# Minibinder variants against DNA polymerase III subunit beta

The target is DNA polymerase III subunit beta from Pseudomonas.

Target sequence: MKPSDAIRGKEGAIKRLVESYGFVSPQLFGSTVRGDDQEGSDLDILATIPSSKTGTISLFDIADLEDELQVLIGVPVDFNIGNNMPEHFWQEIESKMIEL

Starting binder sequence: SMEEGFEIFMDVLREFAEKSPDARELYEELKRLKEEGDFEAAAYYVHTEAGRFLADKDFKEELHRRLRAAR

Here is the predicted structure of the unmutated complex.
Amino acid sequence: MKPSDAIRGKEGAIKRLVESYGFVSPQLFGSTVRGDDQEGSDLDILATIPSSKTGTISLFDIADLEDELQVLIGVPVDFNIGNNMPEHFWQEIESKMIEL
Amino acid sequence: SMEEGFEIFMDVLREFAEKSPDARELYEELKRLKEEGDFEAAAYYVHTEAGRFLADKDFKEELHRRLRAAR
């Protein structure tokens, strides 16, 4: 199953799970948003650590969140943190994102 | 714990520093902050810089492998 099919109907649950870890503004990007995802593609998710939570979310929590997202969605998940991403990252995705 | 995750991140970063100038630069900055006794600042800096390293699939896979093994 490709990521774009796997997330259908689960958008709210994905958002709630990401936010339950303290992140804000979860967004999709990559092949899922471009419309060229295939079976075996990763689901690319990006979210932001708010200033009130900086230094409080452990790297263990981030790894756990990614694992839980994969269980929830049923496809490989690549979870990303948007704080201080370099400019070339934003240029590569051409700012094409879907906010959950 | 936060401290355990930080130390694992530092270990992976040090190993990647052998082949990555970006990893070397971050490792040296975090090491400096830790030596100054400012662990809170070092942890904060990791959070603000982690995104670009977690976007590197090789780095992320090795980091997560060690984090899971440490439980």
């Amino acid at each position: 199953m490709k990521p774009s099919d796997a997330i259908r109907g689960k958008e709210g649950a994905i958002k709630r799970l990401v936010e339950s870890y303290g992140f804000v503004s979860p967004q999709l990007f990559g092949s899922t948003v471009r419309g060229d995802d295939q079976e075996g593609s990763d689901l690319d998710i990006l979210a932001t650590i708010p200033s009130s939570k900086t230094g409080t979310i452990s790297l263990f929590d981030i790894a756990d969140l990614e694992d839980e997202l994969q269980v929830l969605i049923g496809v490989p998940v690549d979870f990303n943190i948007g704080n201080n991403m370099p400019e070339h990252f934003w240029q590569e995705i051409e700012s094409k994102m879907i906010e959950l | 714990s936060m401290e355990e995750g930080f130390e694992i991140f530092m270990d992976v970063l040090r190993e990647f520093a052998e082949k990555s100038p970006d990893a070397r630069e971050l490792y040296e900055e975090l090491k400096r902050l830790k030596e100054e006794g400012d662990f809170e600042a070092a942890a904060y800096y990791v959070h603000t810089e982690a995104g670009r390293f977690l976007a590197d699939k090789d780095f992320k896979e090795e980091l997560h492998r060690r984090l899971r093994a440490a439980r």

All structures and binding effects here are computed rather than measured, and they may be mistaken.

1. The starting binder is the first incumbent, the design to beat. What does leucine in place of its His47 do? Result: Predicted affinity is about the same, and the incumbent stays. From the binder's third helix, histidine rests against target Ile49, Thr54, Gly55 and Ile57 and hydrogen bonds to the backbone of the last two. Leucine cannot make those bonds, but it keeps both isoleucine contacts and reaches target Leu59 and Ile81. The added hydrophobic packing may offset the lost polar interactions.

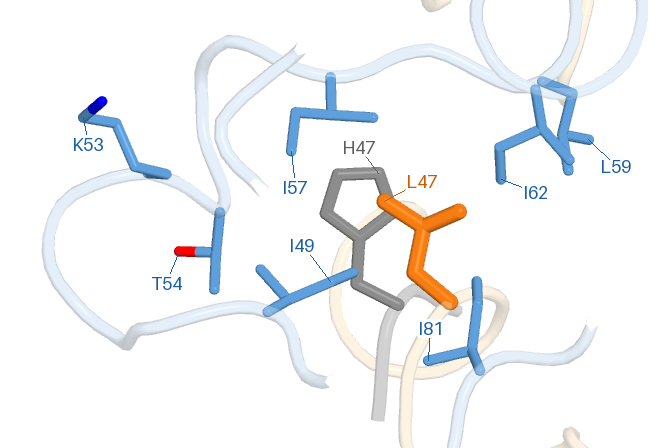
Leucine (orange) in place of binder His47 (gray), with target residues including Ile49, Ile57, Leu59 and Ile81 in blue. Here and below, any dashes link polar atoms that lie close in one sampled model; the description keeps to bonds found in a majority of the models.

2. How does the binder fare with methionine in place of Gly51 and tryptophan in place of Leu67? Result: Predicted binding is weaker. Glycine hardly meets the target, whereas methionine reaches target Leu59, Ile62 and Ile81. Tryptophan, on the fourth helix, keeps leucine's contacts with target Leu59 and Phe60 and adds Ala63. Elsewhere, binder Met2 loses target Gly55 and binder Arg52 loses target Pro86. The extra bulk may shift the fit, though neither mutation can be blamed alone.

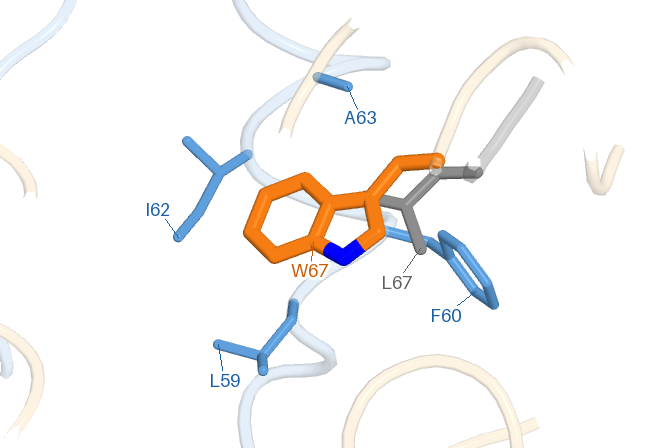
Tryptophan in place of binder Leu67, with target Leu59, Phe60, Ile62 and Ala63.

3. What follows from asparagine in place of Arg68 and glutamate in place of Arg71? Result: Predicted affinity is lower. At the binder's C-terminal end, these arginines form salt bridges with target Asp67 and Asp64 respectively, and Arg71 also lies against target Phe60. The variant cannot be placed reliably on the target, so its contacts are unknown. Removing two positive charges and adding a negative one near acidic residues is a plausible cause.

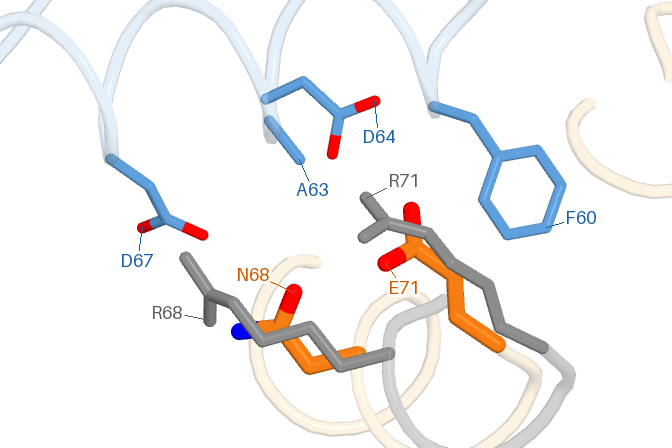
Asparagine and glutamate in place of binder Arg68 and Arg71, with target Phe60, Asp64 and Asp67.

4. What about tyrosine in place of His47? Result: Predicted binding is essentially unchanged, so histidine remains. Tyrosine keeps a hydrogen bond to the backbone of target Ile57 and exchanges the one to Gly55 for one to Leu59. Its ring also extends to target Leu59, Ile62 and Ile81. As with leucine, a different set of contacts appears to be worth about as much as the original.

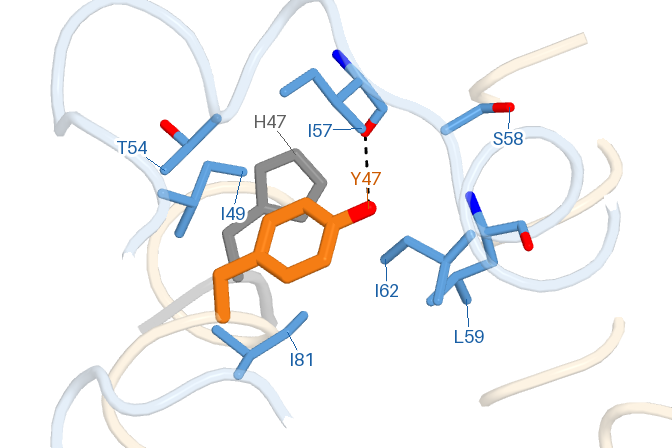
Tyrosine in place of binder His47, with target Ile49, Thr54, Ile57, Leu59, Ile62 and Ile81.

5. Does isoleucine in place of Leu67 make a difference? Result: Predicted affinity stays level, and the mutation is not kept. Both isomers sit against target Leu59 and Phe60, which suggests that this hydrophobic patch accepts either branching pattern. Other contacts shift without net effect: binder Arg71 gains a salt bridge to target Asp67, for example, while binder Lys57 loses one to target Asp42.

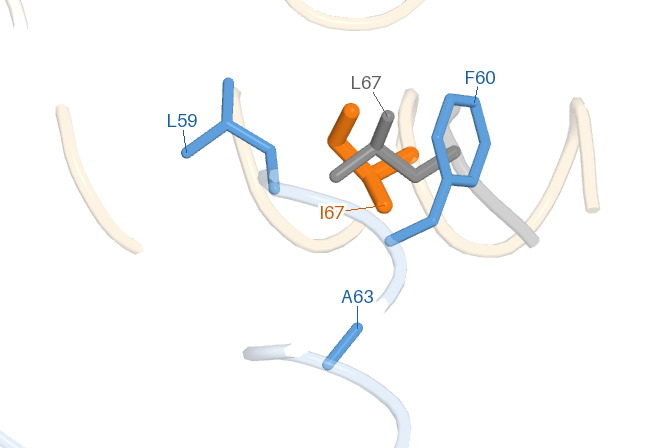
Isoleucine in place of binder Leu67, beside target Leu59, Phe60 and Ala63.

6. How does a variant with valine in place of Tyr44 and phenylalanine in place of Lys60 compare? Result: Its predicted binding is weaker. Binder Tyr44 contacts target Thr54, while binder Lys60 forms salt bridges with target Glu66 and Asp78 and a hydrogen bond to the backbone of target Phe79. Phenylalanine can supply none of these polar interactions. That is a likely cost, but the mutations come together and the variant yields no dependable model of the complex.

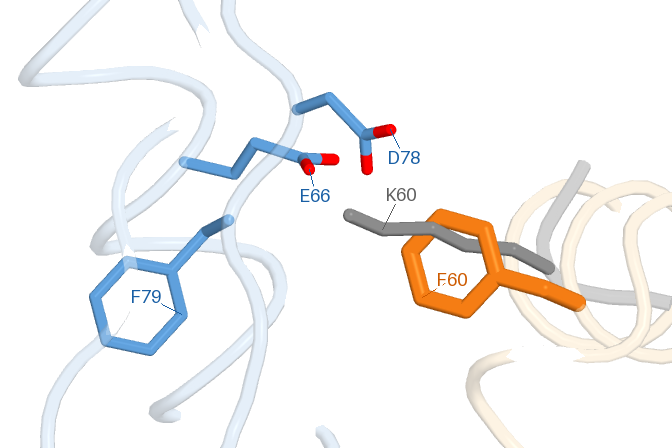
Phenylalanine in place of binder Lys60, with target Glu66, Asp78 and Phe79.

7. What is the effect of serine in place of Thr48? Result: There is no appreciable change in predicted affinity, and threonine stays. Either residue hydrogen bonds to target Asn84 through its own backbone. That bond does not require threonine's methyl group, which probably explains why the group is dispensable.

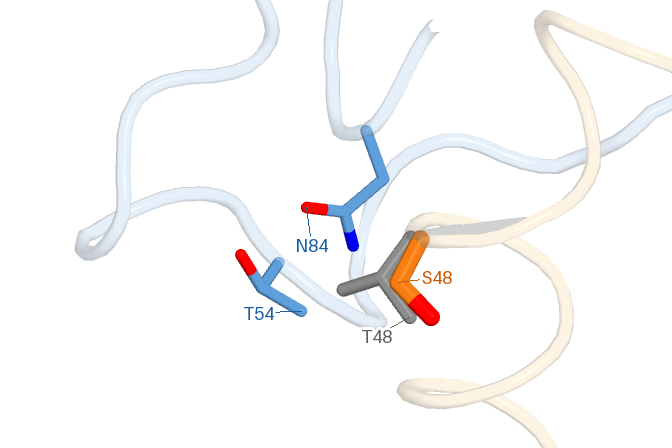
Serine in place of binder Thr48, near target Thr54 and Asn84.

8. What happens with methionine in place of Arg52 and phenylalanine in place of Arg68? Result: The pair lowers predicted affinity. In the incumbent, Arg52 leans on target Pro86 and Arg68 pairs with target Asp67. The variant's placement is too uncertain to read contacts from, but phenylalanine cannot form a salt bridge. This outcome and that of variant 3 fit a useful positive charge at binder position 68, although neither isolates it.

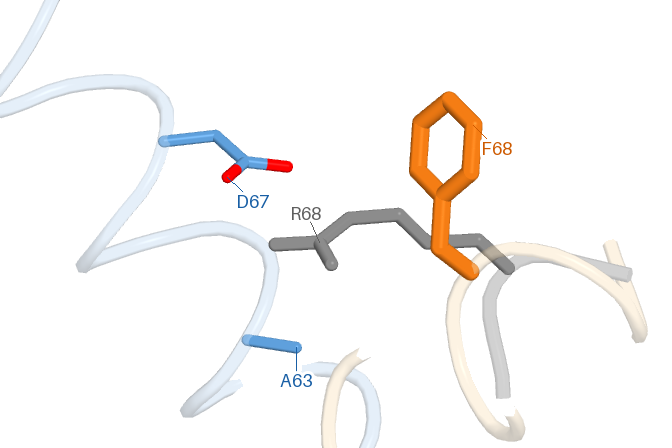
Phenylalanine in place of binder Arg68, with target Ala63 and Asp67.

9. How does the binder respond to isoleucine in place of Ala50? Result: Predicted binding is much stronger, and this variant becomes the incumbent. Alanine, on the third helix, has no consistent contact with the target, whereas isoleucine reaches target Ile81. Neighboring binder Gly51 gains a backbone-to-backbone hydrogen bond with target Asn83, while binder Met2 loses target Gly55. The larger nonpolar side chain probably fills space that alanine leaves open against a hydrophobic surface.

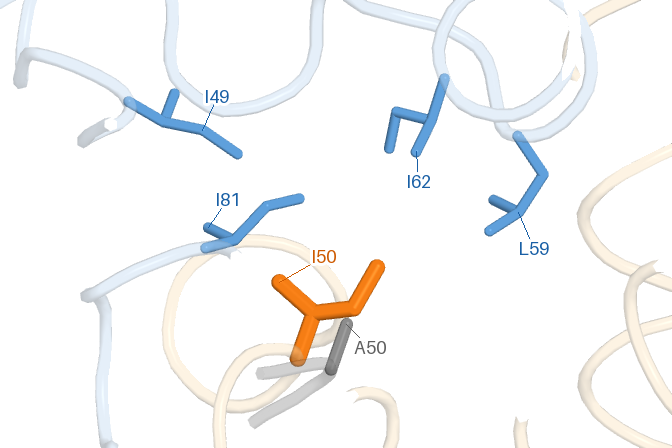
Isoleucine in place of binder Ala50, with target Ile49, Leu59, Ile62 and Ile81.

10. With Ile50 carried forward, what does methionine in place of Leu63 do? Result: Predicted affinity is lower than the incumbent's. Leucine only grazes target Leu59. Methionine makes fuller contact with it, but the salt bridge that the incumbent's Arg68 makes with target Glu66 disappears. That loss, or the cost of ordering a more flexible side chain, may outweigh the new packing.

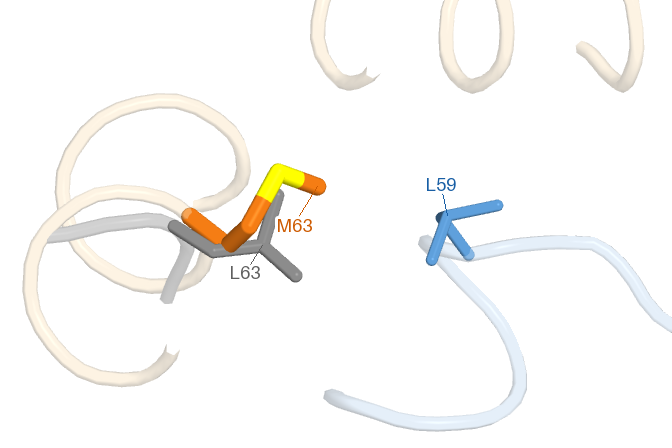
Methionine in place of binder Leu63, beside target Leu59.

11. What comes of tryptophan in place of Ser1? Result: Predicted binding is much weaker. Serine, at the binder's N-terminus, just brushes target Phe60. Tryptophan lies against that ring and adds a hydrogen bond to target Ser58. These apparently favorable contacts do not explain the large drop, a reminder that touching more of the target need not improve a design.

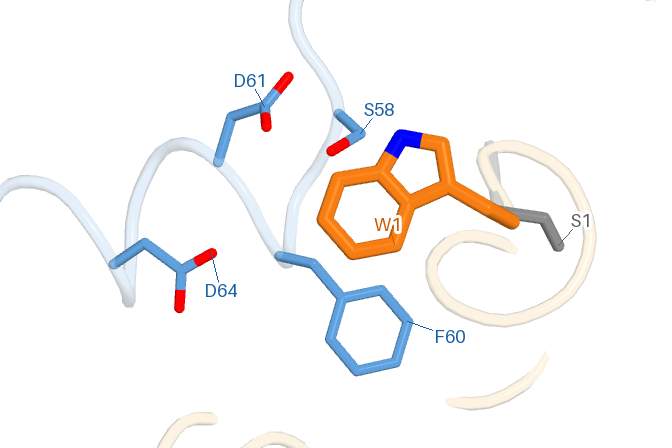
Tryptophan in place of binder Ser1, with target Ser58, Phe60, Asp61 and Asp64.

12. How does phenylalanine in place of His64 compare with the incumbent? Result: Predicted affinity is much higher, so Phe64 joins Ile50 in a new incumbent. Histidine, on the fourth helix, touches target Ala63 and hydrogen bonds to target Glu66. Phenylalanine gives up the bond but packs against target Ile62, Ala63 and Glu66, and binder Leu67 now reaches target Ala63 too. Covering this stretch of target helix with a nonpolar ring seems to be worth more than the hydrogen bond.

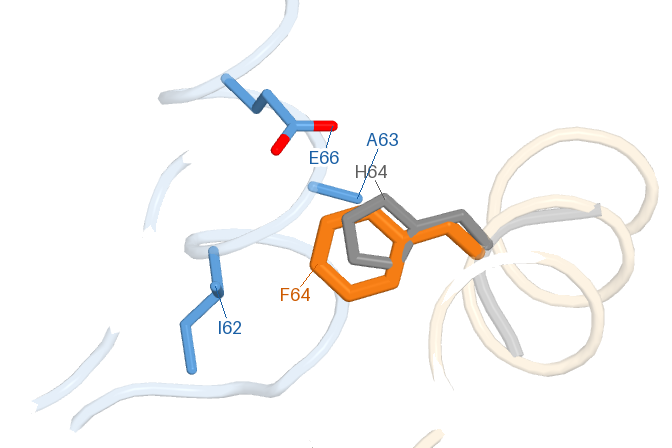
Phenylalanine in place of binder His64, with target Ile62, Ala63 and Glu66.

13. Does aspartate in place of Glu49 matter? Result: It weakens predicted binding. Both acidic side chains hydrogen bond to target Asn84, so the contacts offer no clear reason. Aspartate is shorter and generally less favorable in a helix, and it may strain that bond or destabilize the binder's third helix.

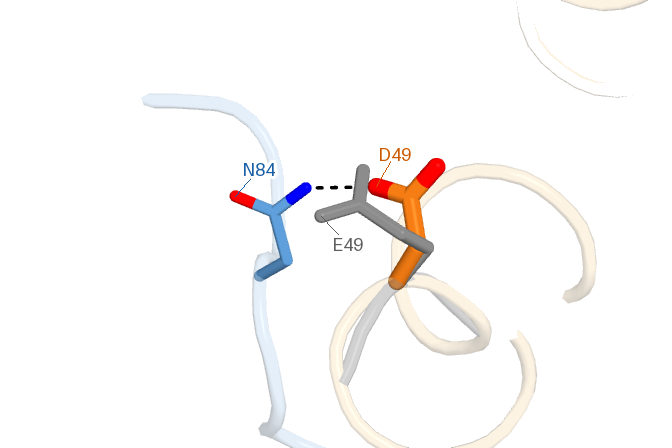
Aspartate in place of binder Glu49, beside target Asn84.

14. What happens with alanine in place of Tyr44 and valine in place of Thr48? Result: Predicted affinity is roughly equal to the incumbent's, and neither mutation is kept. Tyrosine's packing against target Thr54 gives way to alanine's glancing contact with Thr54 and Gly55. Valine, like threonine in this incumbent, only skims target Thr54, Asn83 and Asn84. Unless the effects cancel, neither side chain contributes much, which points toward binder Lys60 as the costlier loss in variant 6.

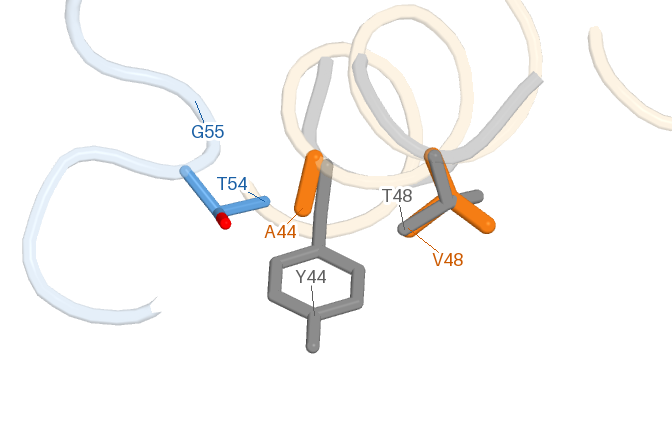
Alanine and valine in place of binder Tyr44 and Thr48, with target Thr54 and Gly55.

15. What is the effect of proline in place of Arg68? Result: Predicted affinity is far lower. Arginine's salt bridges to target Glu66 and Asp67 are replaced by a contact with target Phe60. Farther away, binder Thr48 gains a backbone hydrogen bond to target Asn84, but binder Glu49, Ile50 and Gly51 lose their respective contacts with target Asn84, Ile81 and Asn83. Proline lacks both the charge and the backbone amide hydrogen, so it may distort the fourth helix and shift the whole binder.

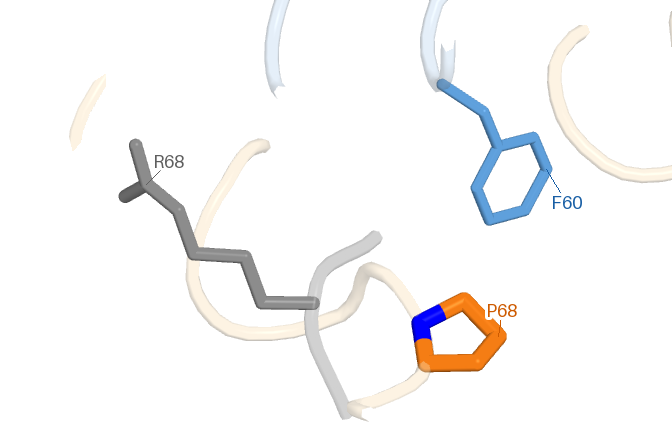
Proline in place of binder Arg68, near target Phe60, with the old binder overlaid on the new pose.

16. How does the binder fare with isoleucine in place of Phe6 and serine in place of His47? Result: Predicted binding is stronger, and both mutations enter the incumbent. Binder position 6 scarcely meets target Leu59 with either residue. Serine keeps only histidine's contact with target Thr54 and its hydrogen bond to the backbone of target Gly55. Binder Ala43, Val46 and Thr48 gain contacts with target Gly55, Leu59 and Asn84 respectively, while binder Glu49, Ile50 and Gly51 lose theirs with target Asn84, Ile81 and Asn83. A smaller residue may let the third helix settle differently, but the credit cannot be divided between the mutations.

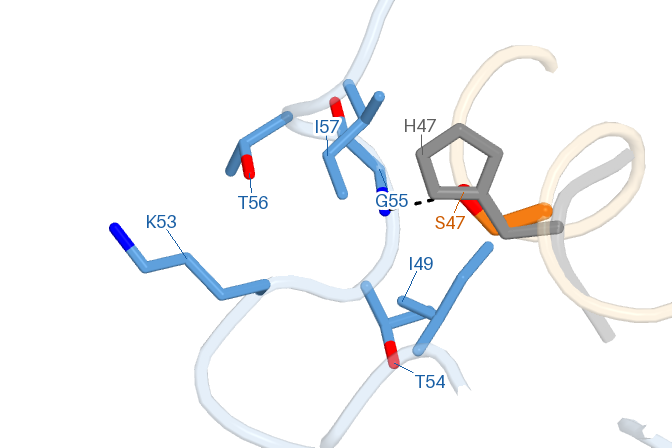
Serine in place of binder His47, with target Ile49, Thr54, Gly55, Thr56 and Ile57.

17. What does lysine in place of Leu67 do to this incumbent? Result: It makes predicted binding much weaker. Lysine touches the same target residues as leucine, namely Leu59, Phe60 and Ala63, but brings a charge to a nonpolar patch, where shedding water is probably costly. Packing around target Leu59 also rearranges: binder Phe9, Val46 and Ile50 lose contact with it, and binder Ile8 and Leu63 gain it.

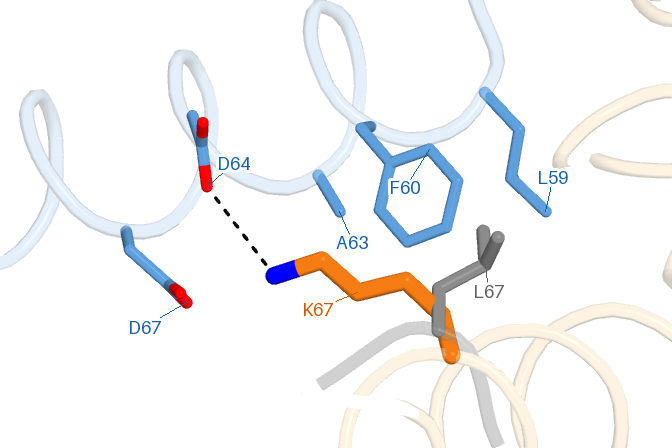
Lysine in place of binder Leu67, with target Leu59, Phe60, Ala63, Asp64 and Asp67.

18. What follows from phenylalanine in place of Gly5 and methionine in place of Leu67? Result: Predicted affinity is much lower. Glycine, on the first helix, has little contact with the target, whereas phenylalanine presses against target Ser58, Leu59 and Phe60. Methionine keeps target Leu59 and Phe60 but loses Ala63. Binder Leu63 gains contact with target Leu59 as binder Val46 loses it, and binder Met2 loses target Ile57. The new ring may crowd an occupied patch, though either mutation could be responsible.

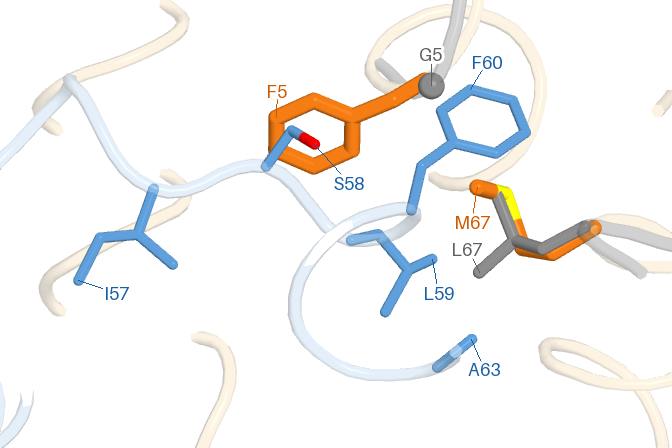
Phenylalanine and methionine in place of binder Gly5 and Leu67, with target Ile57, Ser58, Leu59, Phe60 and Ala63.

The best design overall is variant 16, with much higher predicted affinity than the start and a confidently modelled interface. It carries isoleucine in place of Phe6, serine in place of His47, isoleucine in place of Ala50 and phenylalanine in place of His64.

Its sequence: SMEEGIEIFMDVLREFAEKSPDARELYEELKRLKEEGDFEAAAYYVSTEIGRFLADKDFKEELFRRLRAAR

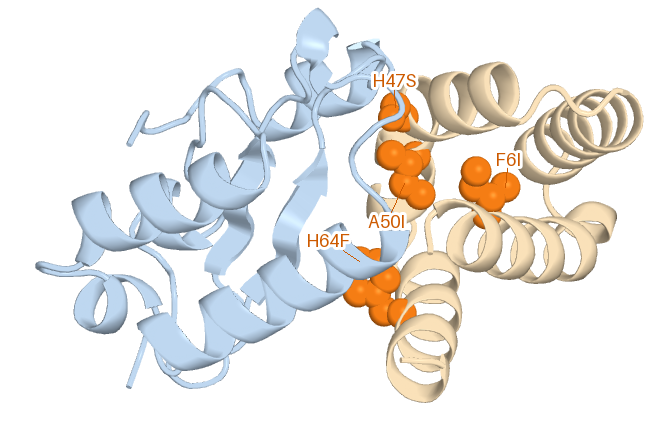
The whole final complex, with the target pale blue, the binder pale orange and the side chains that differ from the start as orange spheres.

Against this target, the predictions favor well-fitted nonpolar side chains over its Leu59, Phe60, Ile62, Ala63 and Ile81. The clearest gains come from isoleucine at binder position 50, which lies against target Leu59 in the best design, and phenylalanine at 64. Binder position 67 suits leucine or isoleucine. Position 47 accepts several side chains, with serine favored when paired with isoleucine at 6, and positions 44 and 48 appear tolerant.

Beside that patch, the predictions favor positive charges facing the target's acids: binder Lys60 for target Glu66 and Asp78, binder Arg68 for target Glu66 and Asp67, and binder Arg71 for target Asp64 and Asp67. This evidence is less direct, since it rests on paired mutations and a proline.

On the binder, the predictions argue against lysine at 67, proline at 68 and tryptophan at 1, and less strongly against aspartate at 49 and methionine at 63. Large residues in place of Gly5 or Gly51 also warrant caution, although each appears only alongside a mutation at 67.